The target was a DUF5655 domain-containing protein from Eubacteriales, possibly just one domain of it.

Target sequence: MDVLRFFDRRPRELELYQAFAAKVLAARPDTHIRVLKSQITLENRHGFAFVSLPRRKVGEPSVVVSIGLPYRISSPRIWMAVEPYPNRWTHHLLLSDETQLDAELMGWITEAAAFAAAK

Starting nanobody, numbered sequentially along the chain: EVQLVESGGGLVQPGGSLRLSCAASGVTFSIWLMGWFRQAPGKGREFVATHTRLVSGDRTNYADSVKGRFTISRDNAGNSVYLQMNSLRAEDTAVYYCLFQPLYGSSGYRTTGYWGQGTQVTVSS

The two are predicted to dock like this:
């Protein structure tokens, strides 16, 4: 329902989400946020980034950041990539530390936001 | 109904200081992020500073152009945010807007931040 309920008993994951969202909002202050049952969506005209909890237990508290692009990223940071529609790739990354919110990730967010805005 | 009012803008000489304030009224829930953005004539809105309330403590973030000169702070007793602006330069001339982002619980409804109406800062010799 809300962000606190989404991250109930998961204070580190909440902190990682907030650090991510703060960087996105600094760059894109008109971003809309929507909290769904299994994900948090960051949107302009469409969702361009998504935050969820890992479905499987991982070694440290983490969130999954998902981004939509018209092409497949070939970085080892991409945990999983799927193409639900032709030329629409969803990429999943694990975020476990704030230092991972670097220029490369924010560059991909910039591209994803432009792609979503053009749809 | 949430309303944000900026104050503290004005005309100042280069090297001078100003303190901007933004006060929120009608707030009935947690505000996790407060920030300042600015817009110079003919330009897009530019990030200046944010104050983010995280579980492990508060964080501040600054645009490179203002680091070391500007300080964002927050009144924990109220829903107010401040921007202390020192060593002002002509390039800091802009309308300054505050942004409040609530921590919402809404059944899948989209939320956006709240913006003030802006306060003019003019740095001129």

Nothing here was measured in the laboratory; all structures and binding effects were computational predictions.

The first mutant changed binder leucine 33 to asparagine in CDR1, where the leucine had rested against the target's helical Ala22. It was flagged as probably far looser than the starting design, which was kept. No reliable binding pose emerged, and a polar amide likely suited this nonpolar spot poorly.

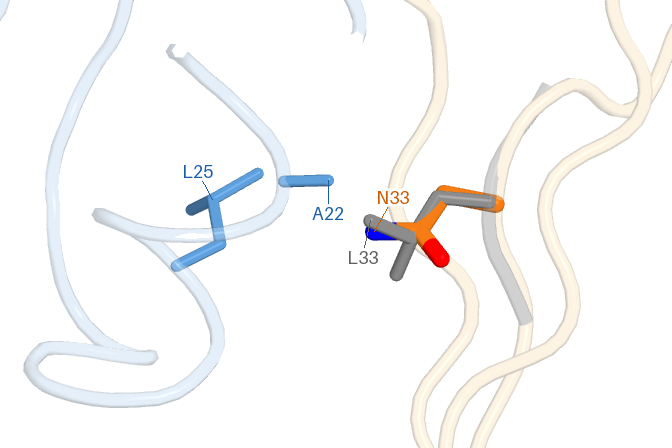
Leucine 33 to asparagine, overlaid on the earlier pose near Ala22 and Leu25, with the old side chain gray, the new one orange and target residues blue. The close-ups each come from a single predicted structure, whose polar contacts are dashed; the description keeps to bonds found in a majority of the models.

In CDR3, the next edit was tyrosine 109 to glutamate, at a residue that only grazed the target's Ile33 and Arg34. Predicted affinity turned out higher, making this the best design so far. The glutamate was just as peripheral, also brushing Val35. Its charge may have complemented Arg34, but no salt bridge appeared to explain the gain.

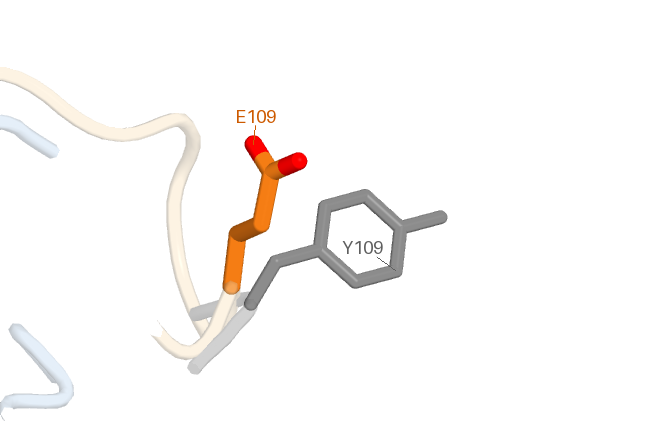
Tyrosine 109 to glutamate, with no target residue near enough to draw.

Leucine 33 to alanine was paired with threonine 111 to serine. The leucine had met the target's Ala22, while the threonine, in CDR3, hydrogen-bonded to the backbone of the target's Ile33. With both edits in, predicted affinity fell sharply. The complex could not be modelled confidently; each edit trimmed nonpolar bulk, and either could have been responsible.

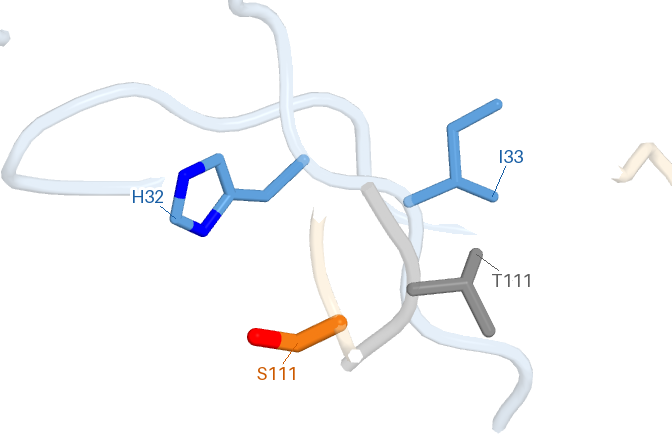
Threonine 111 to serine, overlaid on the earlier pose beside the target's His32 and Ile33.

Serine 56 to alanine and arginine 59 to lysine altered CDR2 residues that held the target's Glu15, by hydrogen bonds and a salt bridge respectively. This mutant was flagged as probably much looser than the best design so far. Ala56 kept only the backbone bond, Lys59 found no steady partner, and framework Trp115 lost its hydrogen bond to the target's Asp30. A weaker hold on Glu15 was the likely cost.

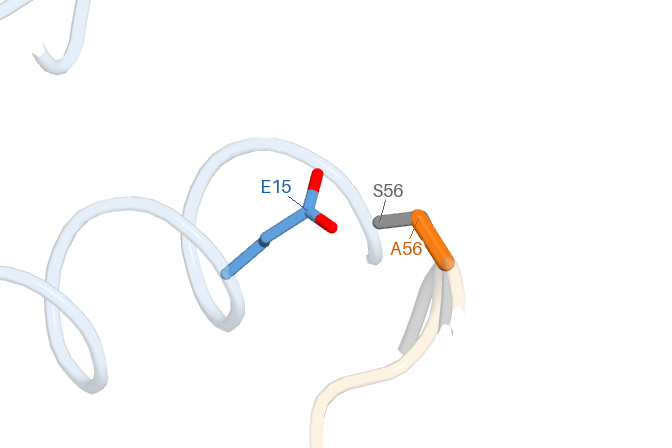
Serine 56 to alanine beside the target's Glu15.

Serine 56 to aspartate came with arginine 110 to valine. The serine had bonded to the target's Glu15; the CDR3 arginine had lain along His32 and Arg34, hydrogen-bonded to His32 and the Asn44 backbone, and formed a salt bridge with Glu43. Computed affinity came out far lower, with no dependable pose. Aspartate may have repelled Glu15, and valine could not supply the arginine's polar bonds.

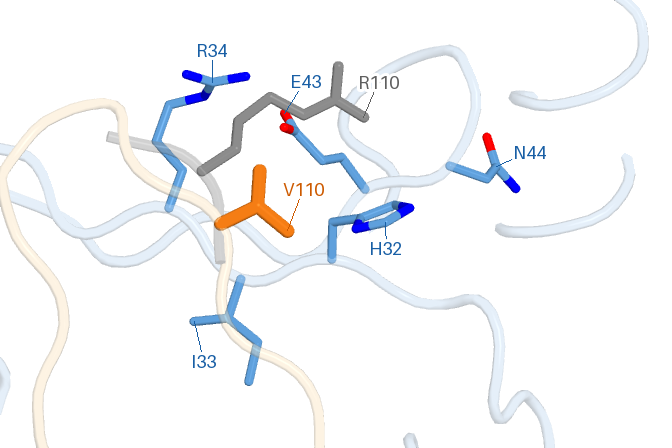
Arginine 110 to valine with the target's His32, Arg34, Glu43 and Asn44.

Arginine 53 to proline replaced a CDR2 residue in only glancing contact with the target's Gln18. When it went in, modelled affinity dropped steeply. Proline grazed Gln18 too, but binder Val55 left the target's Leu14 and the Trp115 bond disappeared. The rigid ring may have distorted the loop.

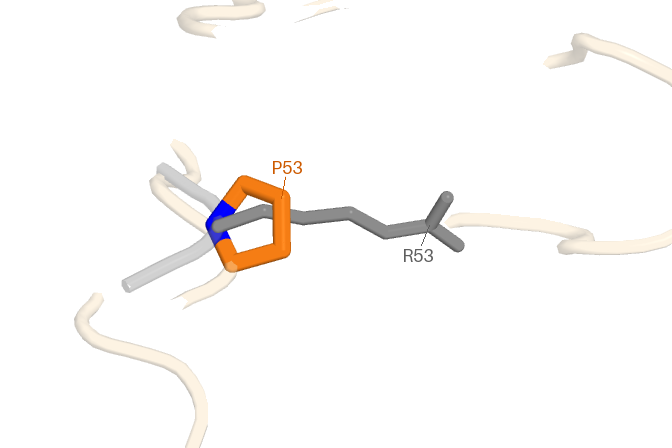
Arginine 53 to proline, with no target residue in drawing range.

Leucine 103 to isoleucine and serine 107 to glycine changed CDR3 where it covered the target's N-terminus, the leucine against Val3 and Leu4 and the serine against Met1. The pair was flagged as probably binding far more loosely. Ile103 merely skimmed Val3 and Gln18, and Gly107 made no lasting contact. Binder Arg110 gained packing against Glu43, while the Trp115 bond was lost. Uncovering the N-terminal patch plausibly did the harm.

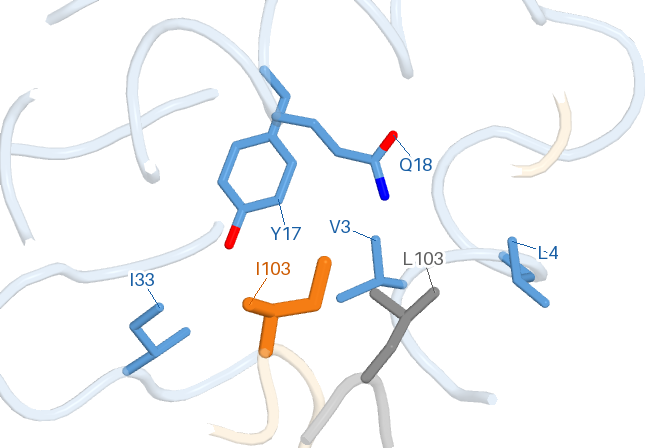
Leucine 103 to isoleucine near the target's Val3, Leu4 and Gln18.

Tryptophan 32 to leucine was combined with threonine 112 to serine. The CDR1 tryptophan had spanned the target's Gln18, Ala21, Ala22 and Leu25, and the CDR3 threonine had leaned on His32. Predicted affinity turned out lower. Leu32 reached only Gln18, and Ser112 hydrogen-bonded to His32. Binder Thr52 and Leu54 gained contacts with Ala22 and Ala19, but Thr111 and Trp115 each lost hydrogen bonding. Reduced helix coverage or a loosened CDR3 could have accounted for it.

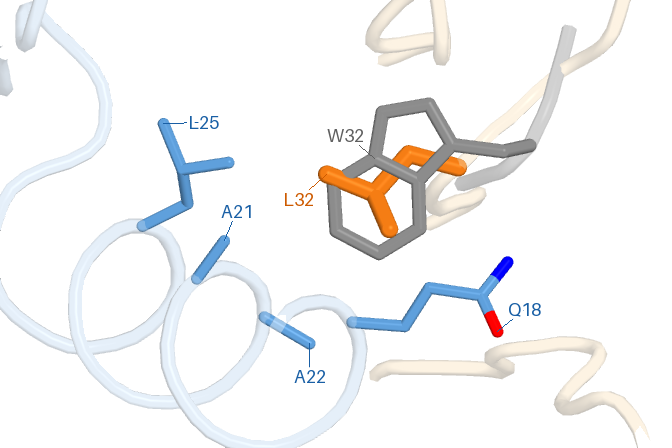
Tryptophan 32 to leucine with the target's Gln18, Ala21, Ala22 and Leu25.

Arginine 53 to threonine and serine 107 to valine replaced residues that skimmed the target's Gln18 and rested on Met1, respectively. With these in, predicted affinity held, and the best design so far stood. Thr53 made a backbone hydrogen bond to Gln18 and Val107 still met Met1, suggesting that neither original side chain was essential.

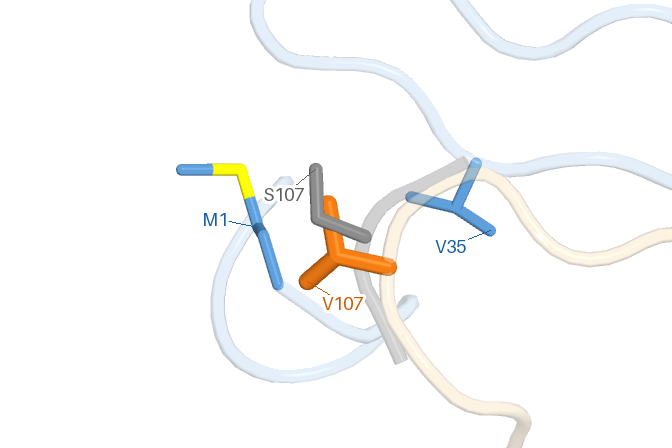
Serine 107 to valine near the target's Met1 and Val35.

Glycine 108 to proline altered a CDR3 residue whose backbone hydrogen-bonded to that of the target's Val35. The mutant was flagged as probably far looser, and it had no trustworthy pose. Proline lacks an amide hydrogen and restricts the backbone, either of which could have disrupted pairing with the target's strand.

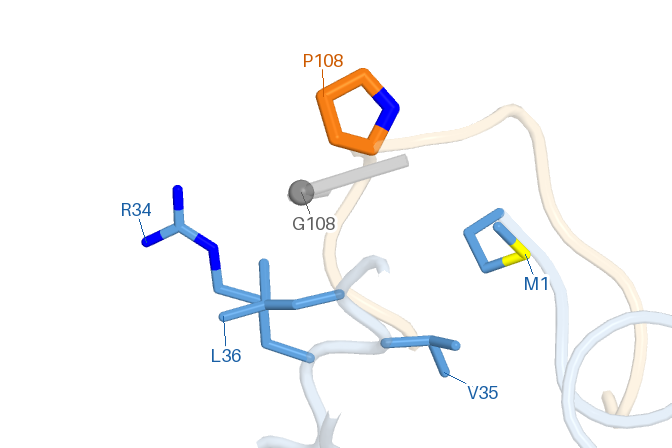
Glycine 108 to proline near the target's Arg34, Val35 and Leu36.

Leucine 33 to isoleucine returned to the contact with the target's Ala22. Computed affinity was much lower, and the binder could not be placed with confidence. Since isoleucine is just as large and nonpolar, the position probably depended on leucine's shape as well as its hydrophobicity.

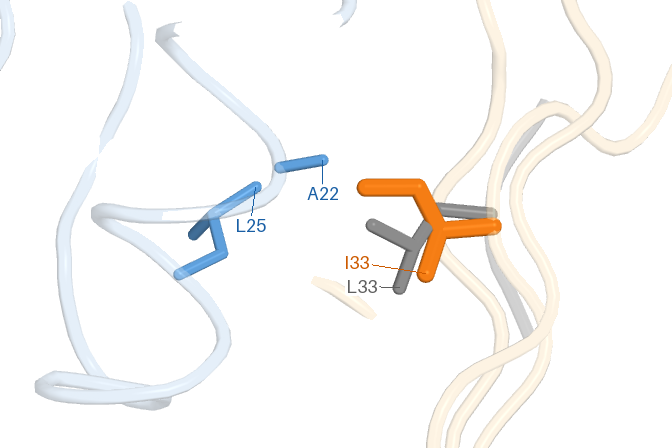
Leucine 33 to isoleucine beside the target's Ala22 and Leu25.

Serine 56 to tryptophan and glutamate 109 to isoleucine replaced a hydrogen-bonding partner of the target's Glu15 and a residue at the fringe of Ile33 to Val35. Once both were in, predicted affinity fell a long way. No credible pose remained. Tryptophan may have crowded Glu15, but the earlier beneficial glutamate had been removed too.

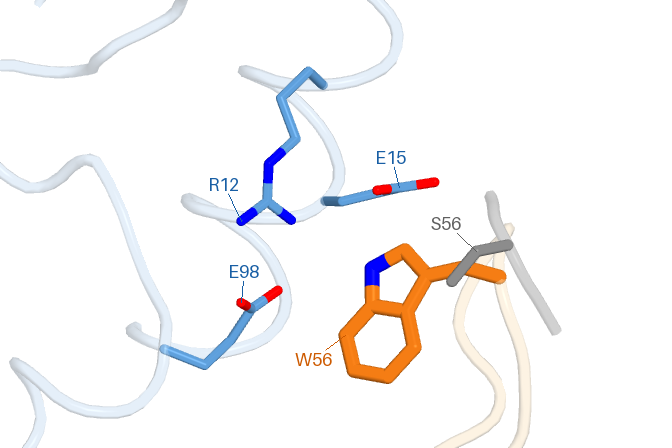
Serine 56 to tryptophan with the target's Arg12, Glu15 and Glu98.

Valine 55 to leucine lengthened a CDR2 side chain that lay against the target's Leu14. It was flagged as probably indistinguishable from the best design so far, and was not kept. Leu55 met Pro11 instead, apparently an even trade. The Trp115 bond vanished here too, so that loss alone was unlikely to explain the earlier drops.

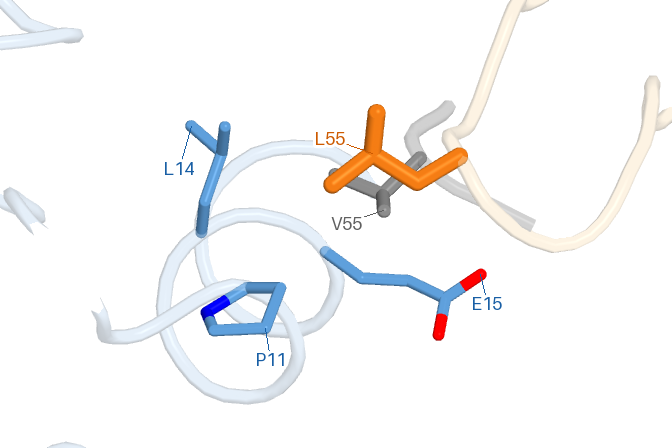
Valine 55 to leucine near the target's Pro11, Leu14 and Glu15.

Leucine 54 to asparagine accompanied glutamine 101 to leucine. The CDR2 leucine had lain across the target's Glu15 and Gln18, and the CDR3 glutamine against Leu25. Modelled affinity came out far lower, without a convincing pose. Losing nonpolar cover at position 54 was a plausible cause, though the edits were not separated.

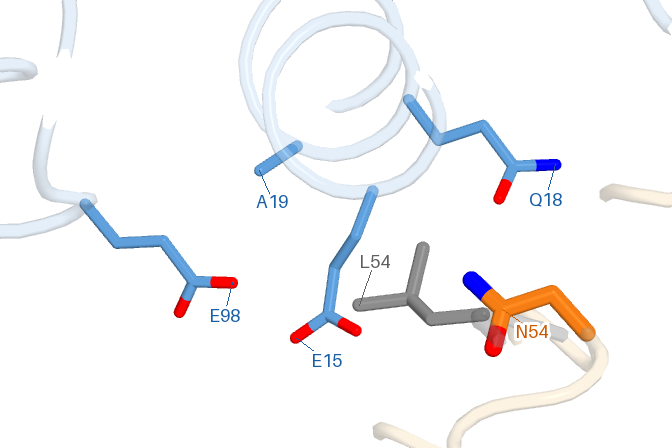
Leucine 54 to asparagine, overlaid on the earlier pose near the target's Glu15, Gln18 and Ala19.

Glycine 108 to serine added a small side chain at the backbone pairing with the target's Val35. When it was introduced, predicted affinity fell. That pairing disappeared, as did binder Ser107's contact with Met1, Thr111's bond to the Ile33 backbone and Ser56's backbone bond to Glu15. The loop seemed to need glycine's compactness or backbone freedom.

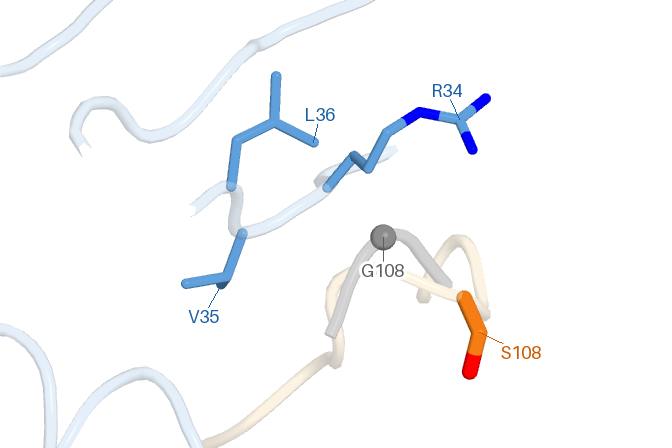
Glycine 108 to serine near the target's Arg34, Val35 and Leu36.

Glycine 108 to histidine and arginine 110 to lysine changed both the partner of the target's Val35 and the residue bonded to His32, Glu43 and Asn44. The mutant was flagged as probably much looser. His108 had no stable contact, and Lys110 stayed against His32 and the like-charged Arg34 without the arginine's bonds. Ser107, Thr111 and Trp115 also lost contacts, suggesting that CDR3 had loosened along the strand.

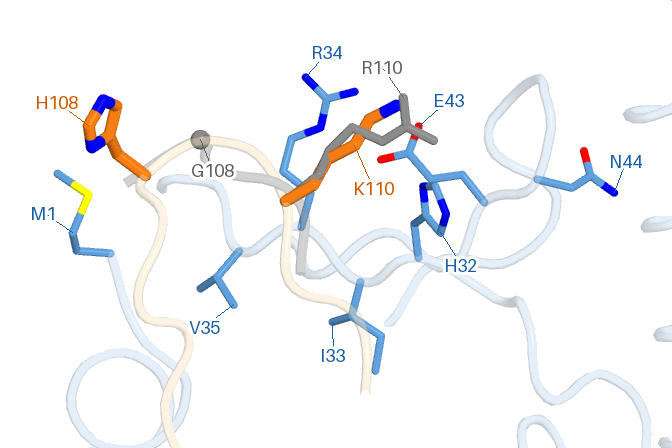
Glycine 108 to histidine and arginine 110 to lysine with the target's His32, Arg34, Val35 and Glu43.

Serine 107 to tyrosine enlarged the residue resting on the target's Met1. Predicted affinity turned out higher, and this became the best design so far. Tyr107 lay along Val35, Leu36 and Lys37 and hydrogen-bonded to the Lys37 backbone, although binder Trp32 lost touch with Leu25. The ring probably helped by covering surface beyond the reach of smaller residues.

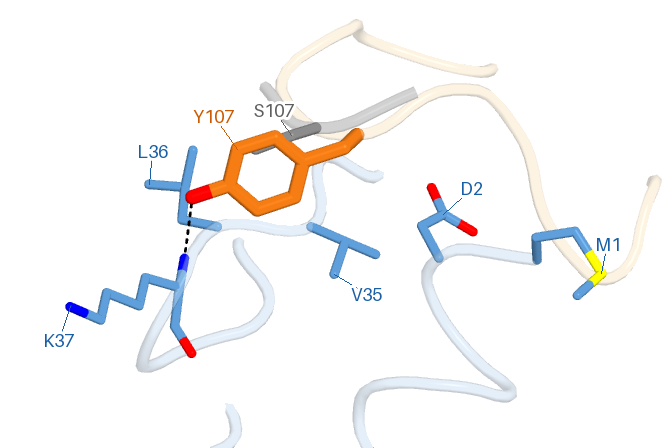
Serine 107 to tyrosine near the target's Met1, Val35, Leu36 and Lys37.

Tryptophan 32 to leucine was then paired with glutamine 101 to phenylalanine. The tryptophan had covered the target's Gln18, Ala21 and Ala22, and the glutamine had met Leu25. With both in, predicted affinity rose, and the edits were kept. Phe101 bridged the target's Leu25 and Ile33, while Leu32 again reached only Gln18. Binder Thr52 gained Ala22, but Leu33 left Leu25, and Val55 left Leu14 and Glu15. The phenyl ring may have filled a nonpolar gap between helix and strand, though neither edit was tested alone.

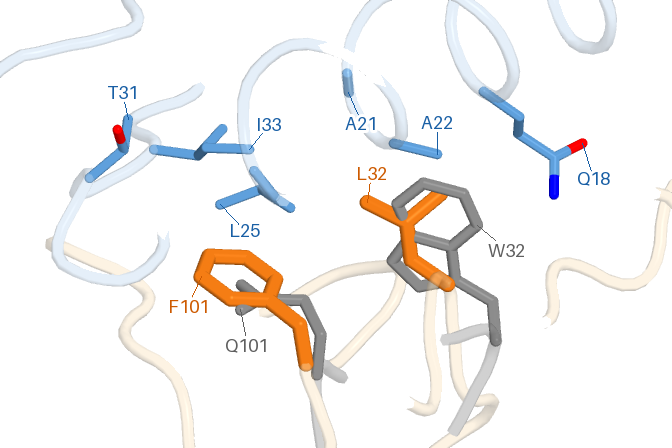
Tryptophan 32 to leucine and glutamine 101 to phenylalanine with the target's Gln18, Ala22, Leu25 and Ile33.

That mutant was the best overall, with a confidently modelled interface and far better predicted binding than the start. It carried tryptophan 32 to leucine, glutamine 101 to phenylalanine, serine 107 to tyrosine and tyrosine 109 to glutamate.

Final sequence: EVQLVESGGGLVQPGGSLRLSCAASGVTFSILLMGWFRQAPGKGREFVATHTRLVSGDRTNYADSVKGRFTISRDNAGNSVYLQMNSLRAEDTAVYYCLFFPLYGSYGERTTGYWGQGTQVTVSS

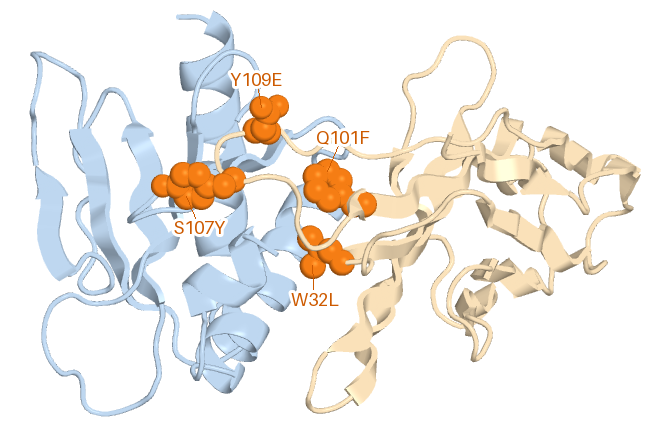
The whole final complex, with the target pale blue, the binder pale orange and the changed side chains as orange spheres.

Overall, the predictions favored a binder that covered the target's helix from Glu15 to Ala26 and paired CDR3 with its His32 to Val35 strand. On the helix, that meant Leu33 against Ala22, Leu54 across Glu15 and Gln18, a small hydrogen-bonding Ser56 at Glu15, and framework Phe37 and Phe47 over Ala26. Along the strand, it meant backbone bonds from Gly108 and Thr111, flanked by aromatics: Tyr107 at Leu36 and Lys37 and, together with Leu32, Phe101 between Leu25 and Ile33. Glutamate was preferred to tyrosine at 109, for unclear reasons.

Binder Arg59, Leu103 and Arg110 looked worth keeping, though they were only edited in pairs and their contacts shifted, with Arg59 ending at the target's Glu98. Positions 53 and 55 tolerated threonine and leucine. The predictions argued against replacing Leu33 even with isoleucine, adding a side chain at 108 or putting proline at 53, and, less certainly, against an acidic or bulky residue at 56.